A site made of loops and short stretches of strand poses a mixed chemical problem: a binder must cover nonpolar surface while leaving charged groups and exposed backbone with either water or a new partner. The site here lies on a 2Fe-2S ferredoxin from Alphaproteobacteria.

Target sequence: METRLQDGRAEKGAVKRNPLPAPGTPLCALDEIDDPGAKGLTLGTAASHLDIFLVRKDGAVYAYLNLCPHAATRLDNWPDRFLTQDERHILCGNHAALFRIEDGFCTSGPCAGKSLERVPVEVRDGVVRIAENSPERG

Starting minibinder: PSPEEELFFRMKERFAELRIENGELSPEDEELMREANRYLRPDDEENESEERRARREAVEAEVEEWLRRIEAR

Predicted structure:
Amino acid sequence: METRLQDGRAEKGAVKRNPLPAPGTPLCALDEIDDPGAKGLTLGTAASHLDIFLVRKDGAVYAYLNLCPHAATRLDNWPDRFLTQDERHILCGNHAALFRIEDGFCTSGPCAGKSLERVPVEVRDGVVRIAENSPERG
Amino acid sequence: PSPEEELFFRMKERFAELRIENGELSPEDEELMREANRYLRPDDEENESEERRARREAVEAEVEEWLRRIEAR
Repeated sequence: METRLQDGRAEKGAVKRNPLPAPGTPLCALDEIDDPGAKGLTLGTAASHLDIFLVRKDGAVYAYLNLCPHAATRLDNWPDRFLTQDERHILCGNHAALFRIEDGFCTSGPCAGKSLERVPVEVRDGVVRIAENSPERG
Repeated sequence: PSPEEELFFRMKERFAELRIENGELSPEDEELMREANRYLRPDDEENESEERRARREAVEAEVEEWLRRIEAR
């Protein structure tokens, strides 16, 4: 038996331009990101690339598409500059929007109430990797 | 960080604060934000024409004056 999967998969809430790399794909060493700090990455090929960024804070790493939900633009005007000066918020440099680091929710700006698209990641053996985002039934 | 980078981010953080306090930004502030986006960029100086430099410097001065006005309160 054959009970259908009861714990629903998390709904996919955002449109992606290109697919993420496979789960397990290494992104960078954890030590490449200051705590707190941020690092932008371009994944894939020139013809099929995907821009993301990582934020490290208090020992955790969060990852998001480098795509502002207001206008489909990058957040960083200067490389790797994704955080406010006090390092408490993610800042979109184009529209002066503020986002919470821990979940990407926009608290100020033209996209207030929307969120950055999360990229599932994990830290394993000191390396940040793409994680699986869709657990199946138990 | 360069003086232009610091100026850019100070301005953007103040825009975020004003939006929280006042709702929308004024049309003049939105225009200044767009001009800053266009002219205050990393590594522009290496291949920058004199015309582009003059515009960038004017935008820098306008942002500095704007910050001075806002931060004097």

All structures and binding effects described here are computed predictions, not measurements.

The binder has three helices and 73 residues, so every residue numbered higher belongs to the target. Helix 1 runs from target Trp78 and Arg81, past Leu91 and Leu98, to Gly109. Helix 2 meets target Asn94 and His95, and the following loop reaches Asn77 and Trp78. Each round alters the running best, initially the starting design, and is compared with it.

### Round 1: p.Ala16Lys

The helix 1 replacement p.Ala16Lys ranks far worse and is dropped. Ala16 rests against target Leu98, whereas the variant cannot be placed reliably on the target. A long, charged side chain probably fits poorly where a methyl group meets a nonpolar strand residue.

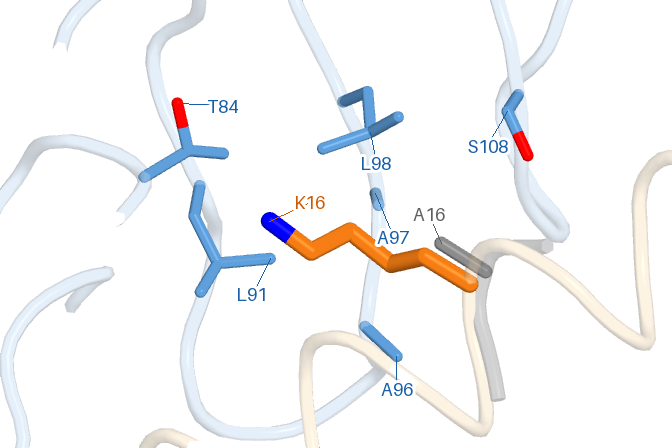
p.Ala16Lys is overlaid on the earlier pose, with the old side chain gray, the new one orange, and target residues, including Leu91 and Leu98, blue. These views use one predicted model apiece and draw its polar contacts as dashes; a bond that most other predictions lack is treated as absent in the text.

### Round 2: p.Phe9Met, p.Arg19Tyr, p.Ile20Val

Combining p.Phe9Met, p.Arg19Tyr and p.Ile20Val in helix 1 scores below the running best, which stands. Met9 keeps phenylalanine's contact with target Arg81 but loses Trp78 and Leu91. Tyr19 lies against Gly109 and Pro110, giving up arginine's hydrogen bonds to the His95 and Ala96 backbone, and Val20 only grazes Ser108. Among other shifts, binder Glu6 loses its salt bridge to Arg81, and Lys12 its hydrogen bond to Gly93. No single replacement can be blamed.

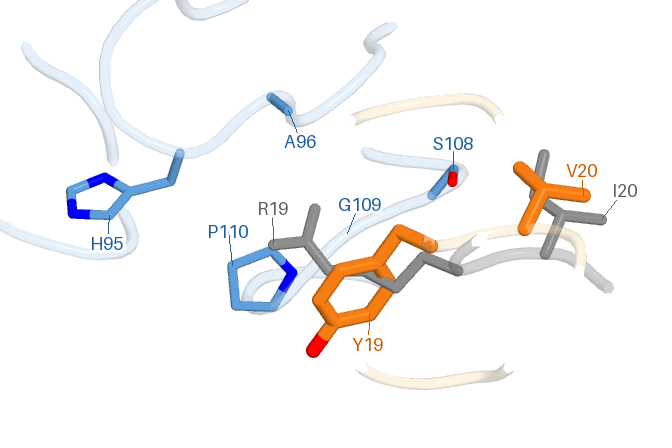
p.Arg19Tyr and p.Ile20Val appear with target His95, Ala96, Ser108, Gly109 and Pro110.

### Round 3: p.Phe8Thr

With p.Phe8Thr in helix 1, the design is expected to be a weaker binder, so Phe8 stays. Its ring covers target Asn77, Trp78 and Gly93, while threonine offers only a hydrogen bond to Trp78. That bond apparently cannot repay the lost packing.

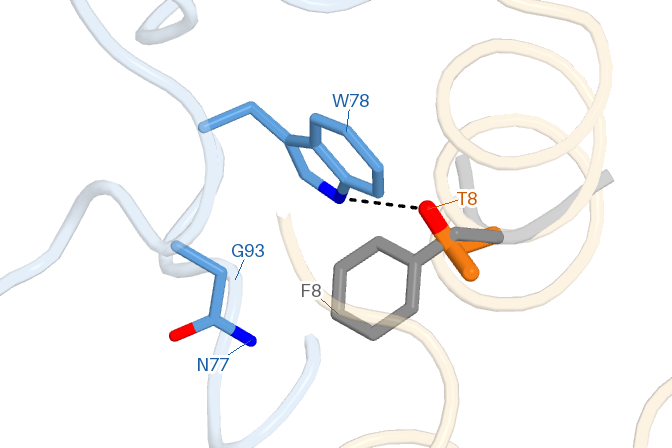
p.Phe8Thr is shown with target Asn77, Trp78 and Gly93.

### Round 4: p.Pro42Glu

The calculation disfavors p.Pro42Glu, in the loop after helix 2, and proline is retained. Pro42 sits against target Asn77 and Trp78, but glutamate finds no lasting partner. Binder Glu5 also loses its salt bridge to Arg81, and Phe8 slips off Asn77 and Gly93, suggesting that this loop contact supports its neighbors.

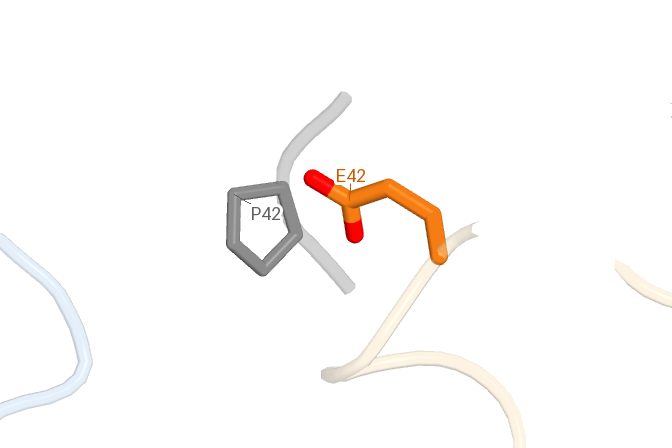
p.Pro42Glu is shown with the old binder overlaid on the new pose and no target residue near enough to draw.

### Round 5: p.Phe9Glu

In helix 1, p.Phe9Glu is predicted to be severely damaging and is discarded. Phe9 contacts target Trp78, Arg81 and Leu91, and the variant yields no dependable pose. Although Arg81 might seem to invite an acid, stripping water from a carboxylate beside tryptophan and leucine is probably too costly.

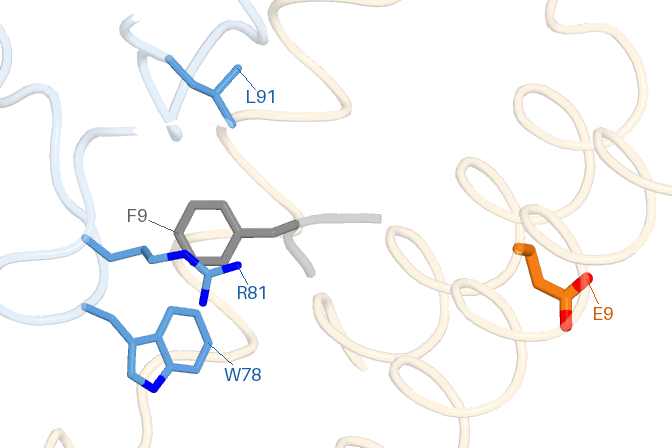
p.Phe9Glu is overlaid on the earlier pose beside target Trp78, Arg81 and Leu91.

### Round 6: p.Glu13Phe, p.Ala16His

The helix 1 pair p.Glu13Phe and p.Ala16His scores far below the running best and is set aside. Glu13 lies against target Thr84 and Gln85 and hydrogen-bonds to the Gln85 backbone, which phenylalanine's side chain cannot do. Histidine may also crowd Leu98. With no trustworthy pose, either or both could be responsible.

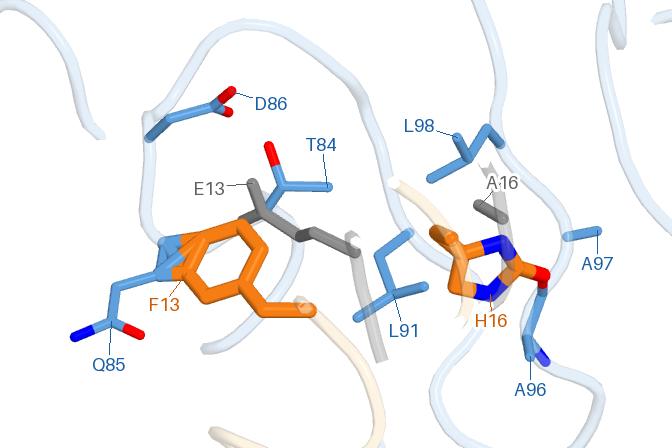
p.Ala16His and p.Glu13Phe appear with target residues including Thr84, Gln85 and Leu98.

### Round 7: p.Asp29Glu

Making p.Asp29Glu in helix 2 leaves the ranking essentially unchanged, and Asp29 stays. The charge is conserved, and neither side chain steadily touches the target.

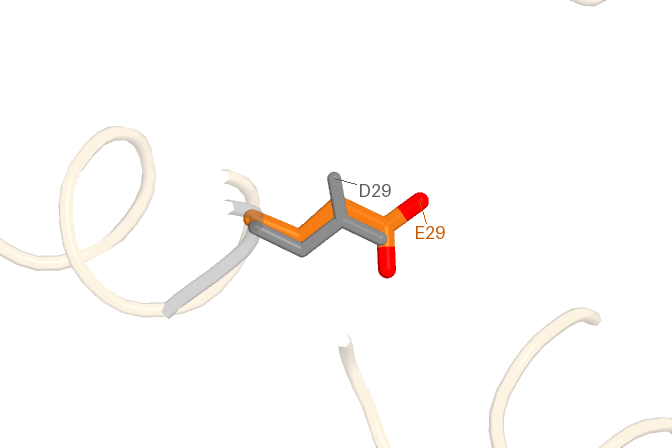
p.Asp29Glu is shown with no target residue close enough to draw.

### Round 8: p.Glu13Tyr, p.Asn37His

Together, p.Glu13Tyr in helix 1 and p.Asn37His in helix 2 rank far worse, and neither is kept. Both original residues hydrogen-bond to target backbone, Glu13 at Gln85 and Asn37 at Asn94. The rings may be unable to reproduce that geometry, but the variant's placement is too uncertain to tell.

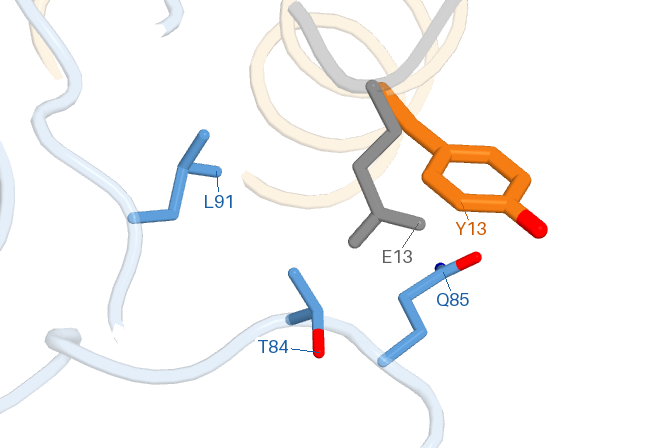
p.Glu13Tyr is overlaid on the earlier pose near target Thr84, Gln85 and Leu91.

### Round 9: p.Phe9Met, p.Lys12Met, p.Glu13Asp

The helix 1 set p.Phe9Met, p.Lys12Met and p.Glu13Asp ranks better and becomes the running best. Met12 trades lysine's hydrogen bond to the target Gly93 backbone for packing against Gly93 and Asn94, while still touching Ala96. Asp13 preserves glutamate's contacts with a shorter chain, Met9 again retains only Arg81, and binder Glu4 gains contact with Trp78. An uncharged residue at position 12 may be easier to bury, though its effect is not isolated.

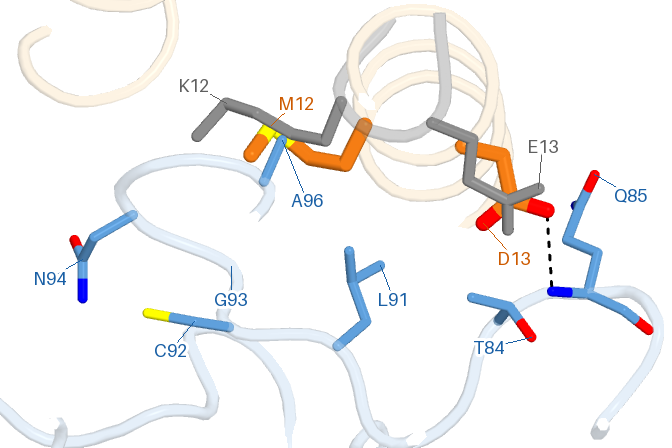
p.Lys12Met and p.Glu13Asp appear with target residues including Thr84, Gln85, Gly93 and Ala96.

### Round 10: p.Arg19Tyr

On its own, p.Arg19Tyr is predicted to be advantageous and is carried forward. The hydrogen bonds to target His95 and Ala96 disappear, as does binder Pro42's contact with Asn77, but the ring covers Pro110 as well as Gly109. Glycine and proline plausibly provide a good platform for an aromatic face. This replacement also belongs to the disfavored set in round 2, so a group's result need not apply to each member.

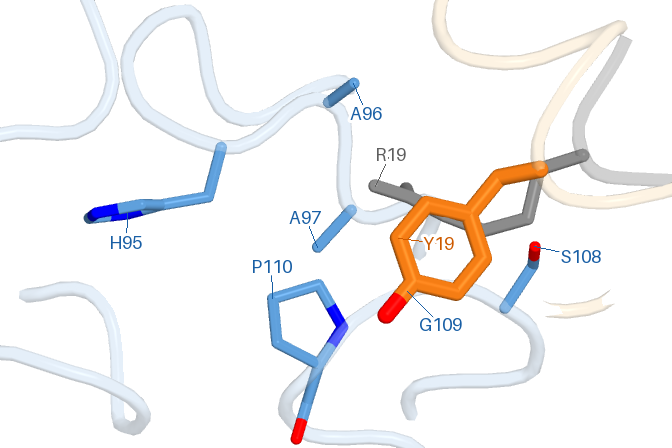
p.Arg19Tyr is shown with target residues including His95, Ala96, Gly109 and Pro110.

### Round 11: p.Ser2Phe, p.Glu4Val, p.Glu5Tyr

Near the binder's N-terminus, p.Ser2Phe, p.Glu4Val and p.Glu5Tyr are strongly disfavored by the calculation and are dropped. Phe2 loses serine's faint contact with target Trp78, while Val4 still meets that ring. Tyr5 keeps the packing against Trp78 and Arg81 but turns the Arg81 salt bridge into a hydrogen bond. Lost charge pairing and exposed nonpolar surface may both contribute.

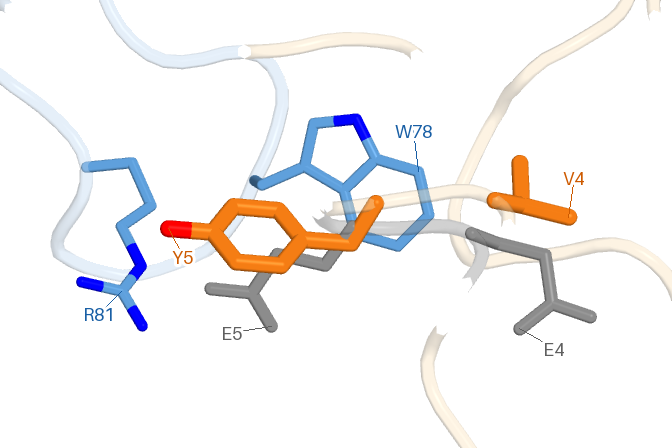
p.Glu5Tyr and p.Glu4Val appear with target Trp78 and Arg81.

### Round 12: p.Arg10Glu, p.Asp13Leu

A design carrying p.Arg10Glu and p.Asp13Leu in helix 1 is expected to be a much weaker binder and is not kept. Position 10 loses a marginal contact with target Gln85. Leu13 touches Thr84 but forfeits the Gln85 backbone bond, and binder Asn37 and Glu4 lose a hydrogen bond to Asn77 and packing against Trp78, respectively. An unpartnered backbone group is a plausible cause, although the charge reversal at position 10 could also matter.

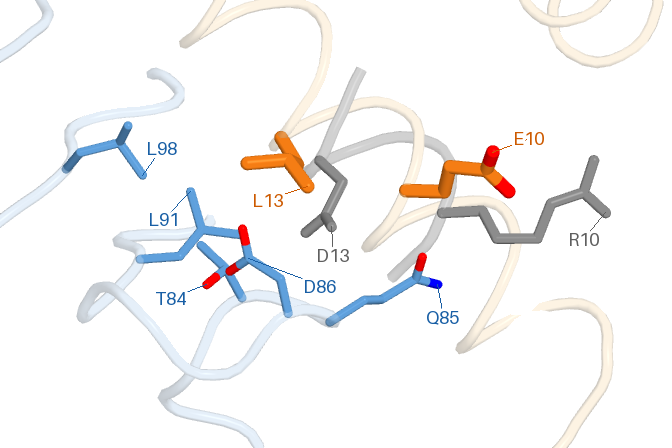
p.Asp13Leu and p.Arg10Glu are shown with target residues including Thr84, Gln85 and Asp86.

### Round 13: p.Glu4Ser, p.Tyr19Phe, p.Pro42Lys

The combination of p.Glu4Ser, p.Tyr19Phe and p.Pro42Lys scores about level with the running best, which stands. Ser4 still meets target Trp78, and Phe19 still covers Gly109 and Pro110, suggesting that tyrosine's hydroxyl is dispensable. Unlike glutamate in round 4, Lys42 stays engaged, contacting Trp78 and Pro79 and forming a backbone-to-backbone hydrogen bond with Asn77.

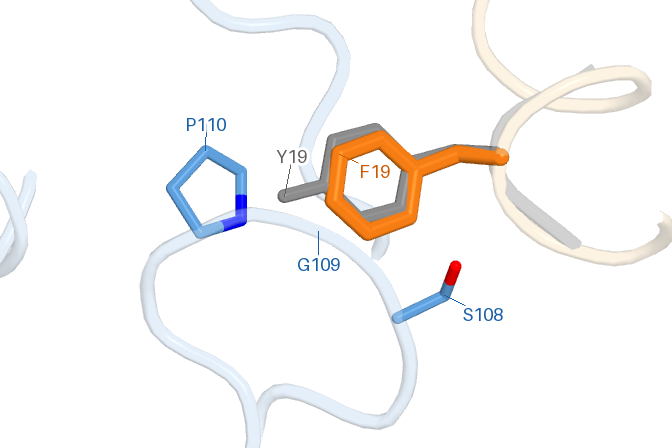
p.Tyr19Phe appears with target Ser108, Gly109 and Pro110.

### Round 14: p.Phe15Leu, p.Ile20Val

The calculation favors p.Phe15Leu with p.Ile20Val in helix 1, and both enter the running best. Position 15 only brushes target Ala96 before and after. Ile20 rests on Leu98 at this stage, whereas Val20 merely skims Leu98 and Ser108. These contacts do not explain the gain.

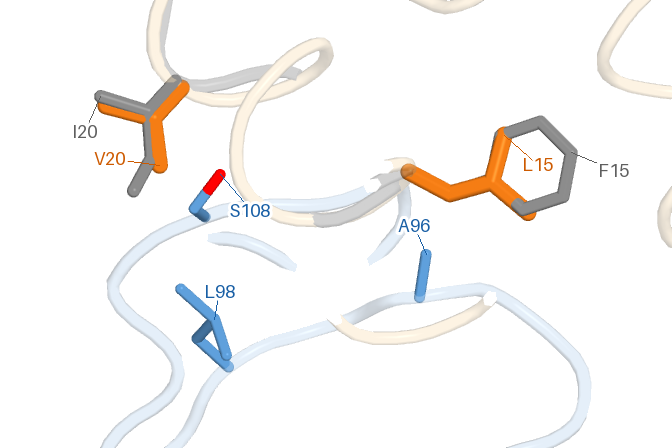
p.Ile20Val and p.Phe15Leu are shown with target Ala96, Leu98 and Ser108.

### Round 15: p.Glu4Gln

In helix 1, p.Glu4Gln is predicted to be tolerated without benefit, so Glu4 stays. Both side chains lie against target Trp78, a contact that seems not to need a charge.

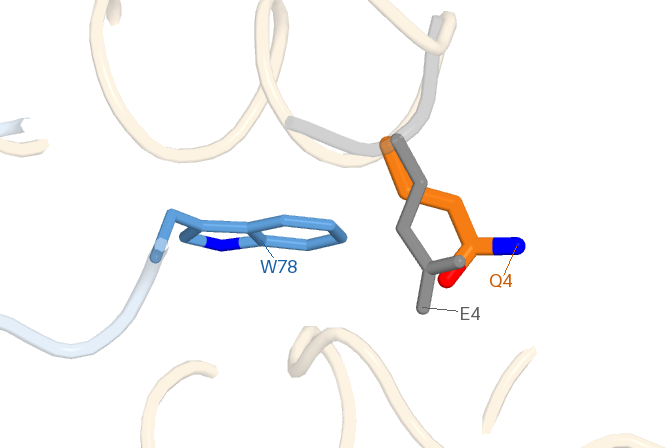
p.Glu4Gln appears beside target Trp78.

### Round 16: p.Glu4Gln, p.Glu71Asp

Pairing p.Glu4Gln with p.Glu71Asp in helix 3 ranks about the same, and neither is adopted. Gln4 again meets target Trp78, and position 71 has no lasting target contact in either form. Binder Pro42 regains Asn77 without evident benefit.

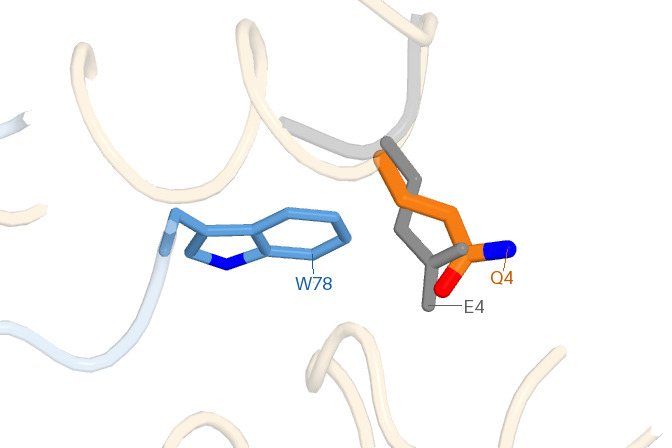
p.Glu4Gln is drawn with target Trp78.

### Round 17: p.Val63Ile, p.Ile70Glu, p.Glu71Asp

The helix 3 replacements p.Val63Ile, p.Ile70Glu and p.Glu71Asp are predicted to be roughly neutral and are not kept. None of these positions steadily contacts the target before or after. Binder Leu40 loses its backbone hydrogen bond to Trp78 at no apparent cost.

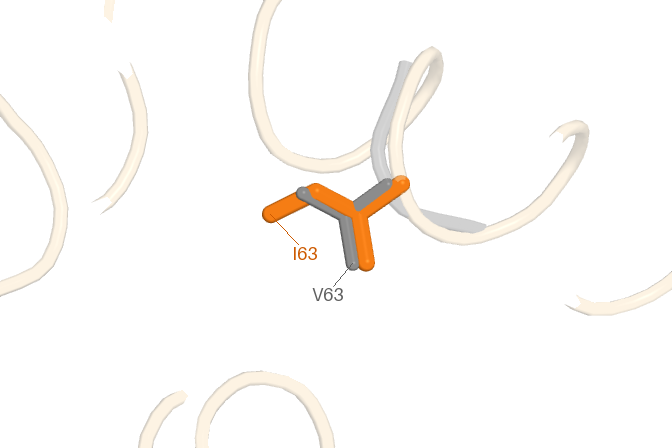
p.Val63Ile is shown with no target residue within drawing range.

### The overall best

The design from round 14 is the overall best and ranks far better than the start. It carries p.Phe9Met, p.Lys12Met, p.Glu13Asp, p.Phe15Leu, p.Arg19Tyr and p.Ile20Val, and its interface is confidently predicted. It includes the whole set disfavored in round 2, a sign that the surrounding sequence matters.

Final sequence: PSPEEELFMRMMDRLAELYVENGELSPEDEELMREANRYLRPDDEENESEERRARREAVEAEVEEWLRRIEAR

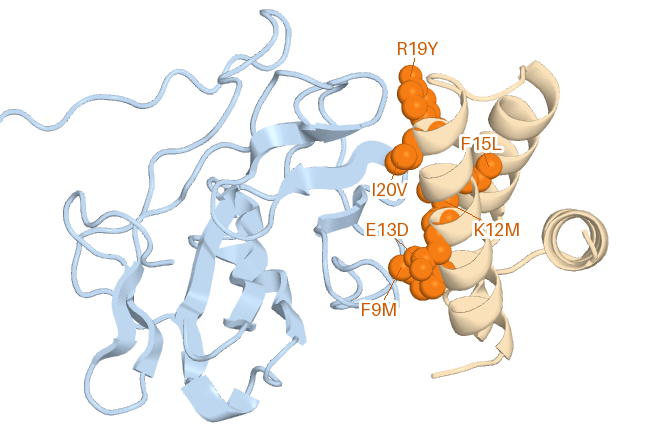
The final complex shows the target in pale blue and the binder in pale orange, with side chains that differ from the start as orange spheres.

The predictions favor an interface carried mainly by helix 1. At one end, acidic Glu5 pairs with target Arg81, aromatic Phe8 covers Asn77 and Trp78, and nonpolar Met9 lies against Arg81. In the middle, uncharged Met12 covers Gly93 and Ala96, Asp13 hydrogen-bonds to the Gln85 backbone, and small Ala16 fits against Leu98. At the other end, an aromatic ring at position 19 covers Gly109 and Pro110, the only gain traced to a single replacement. Beyond this helix, binder Met33 meets Asn94 and His95, polar Asn37 hydrogen-bonds to Asn77 and Gly93, and loop positions 40 and 42 hold Trp78.

Binder positions 4 and 29 and helix 3 appear tolerant of modest change. The predictions disfavor lysine at 16, threonine at 8, and glutamate at 9 or 42. On the less certain evidence of combined replacements, they also argue against a bulky ring at 16 or 37, losing the acid at 5, and aromatic or nonpolar side chains at 13.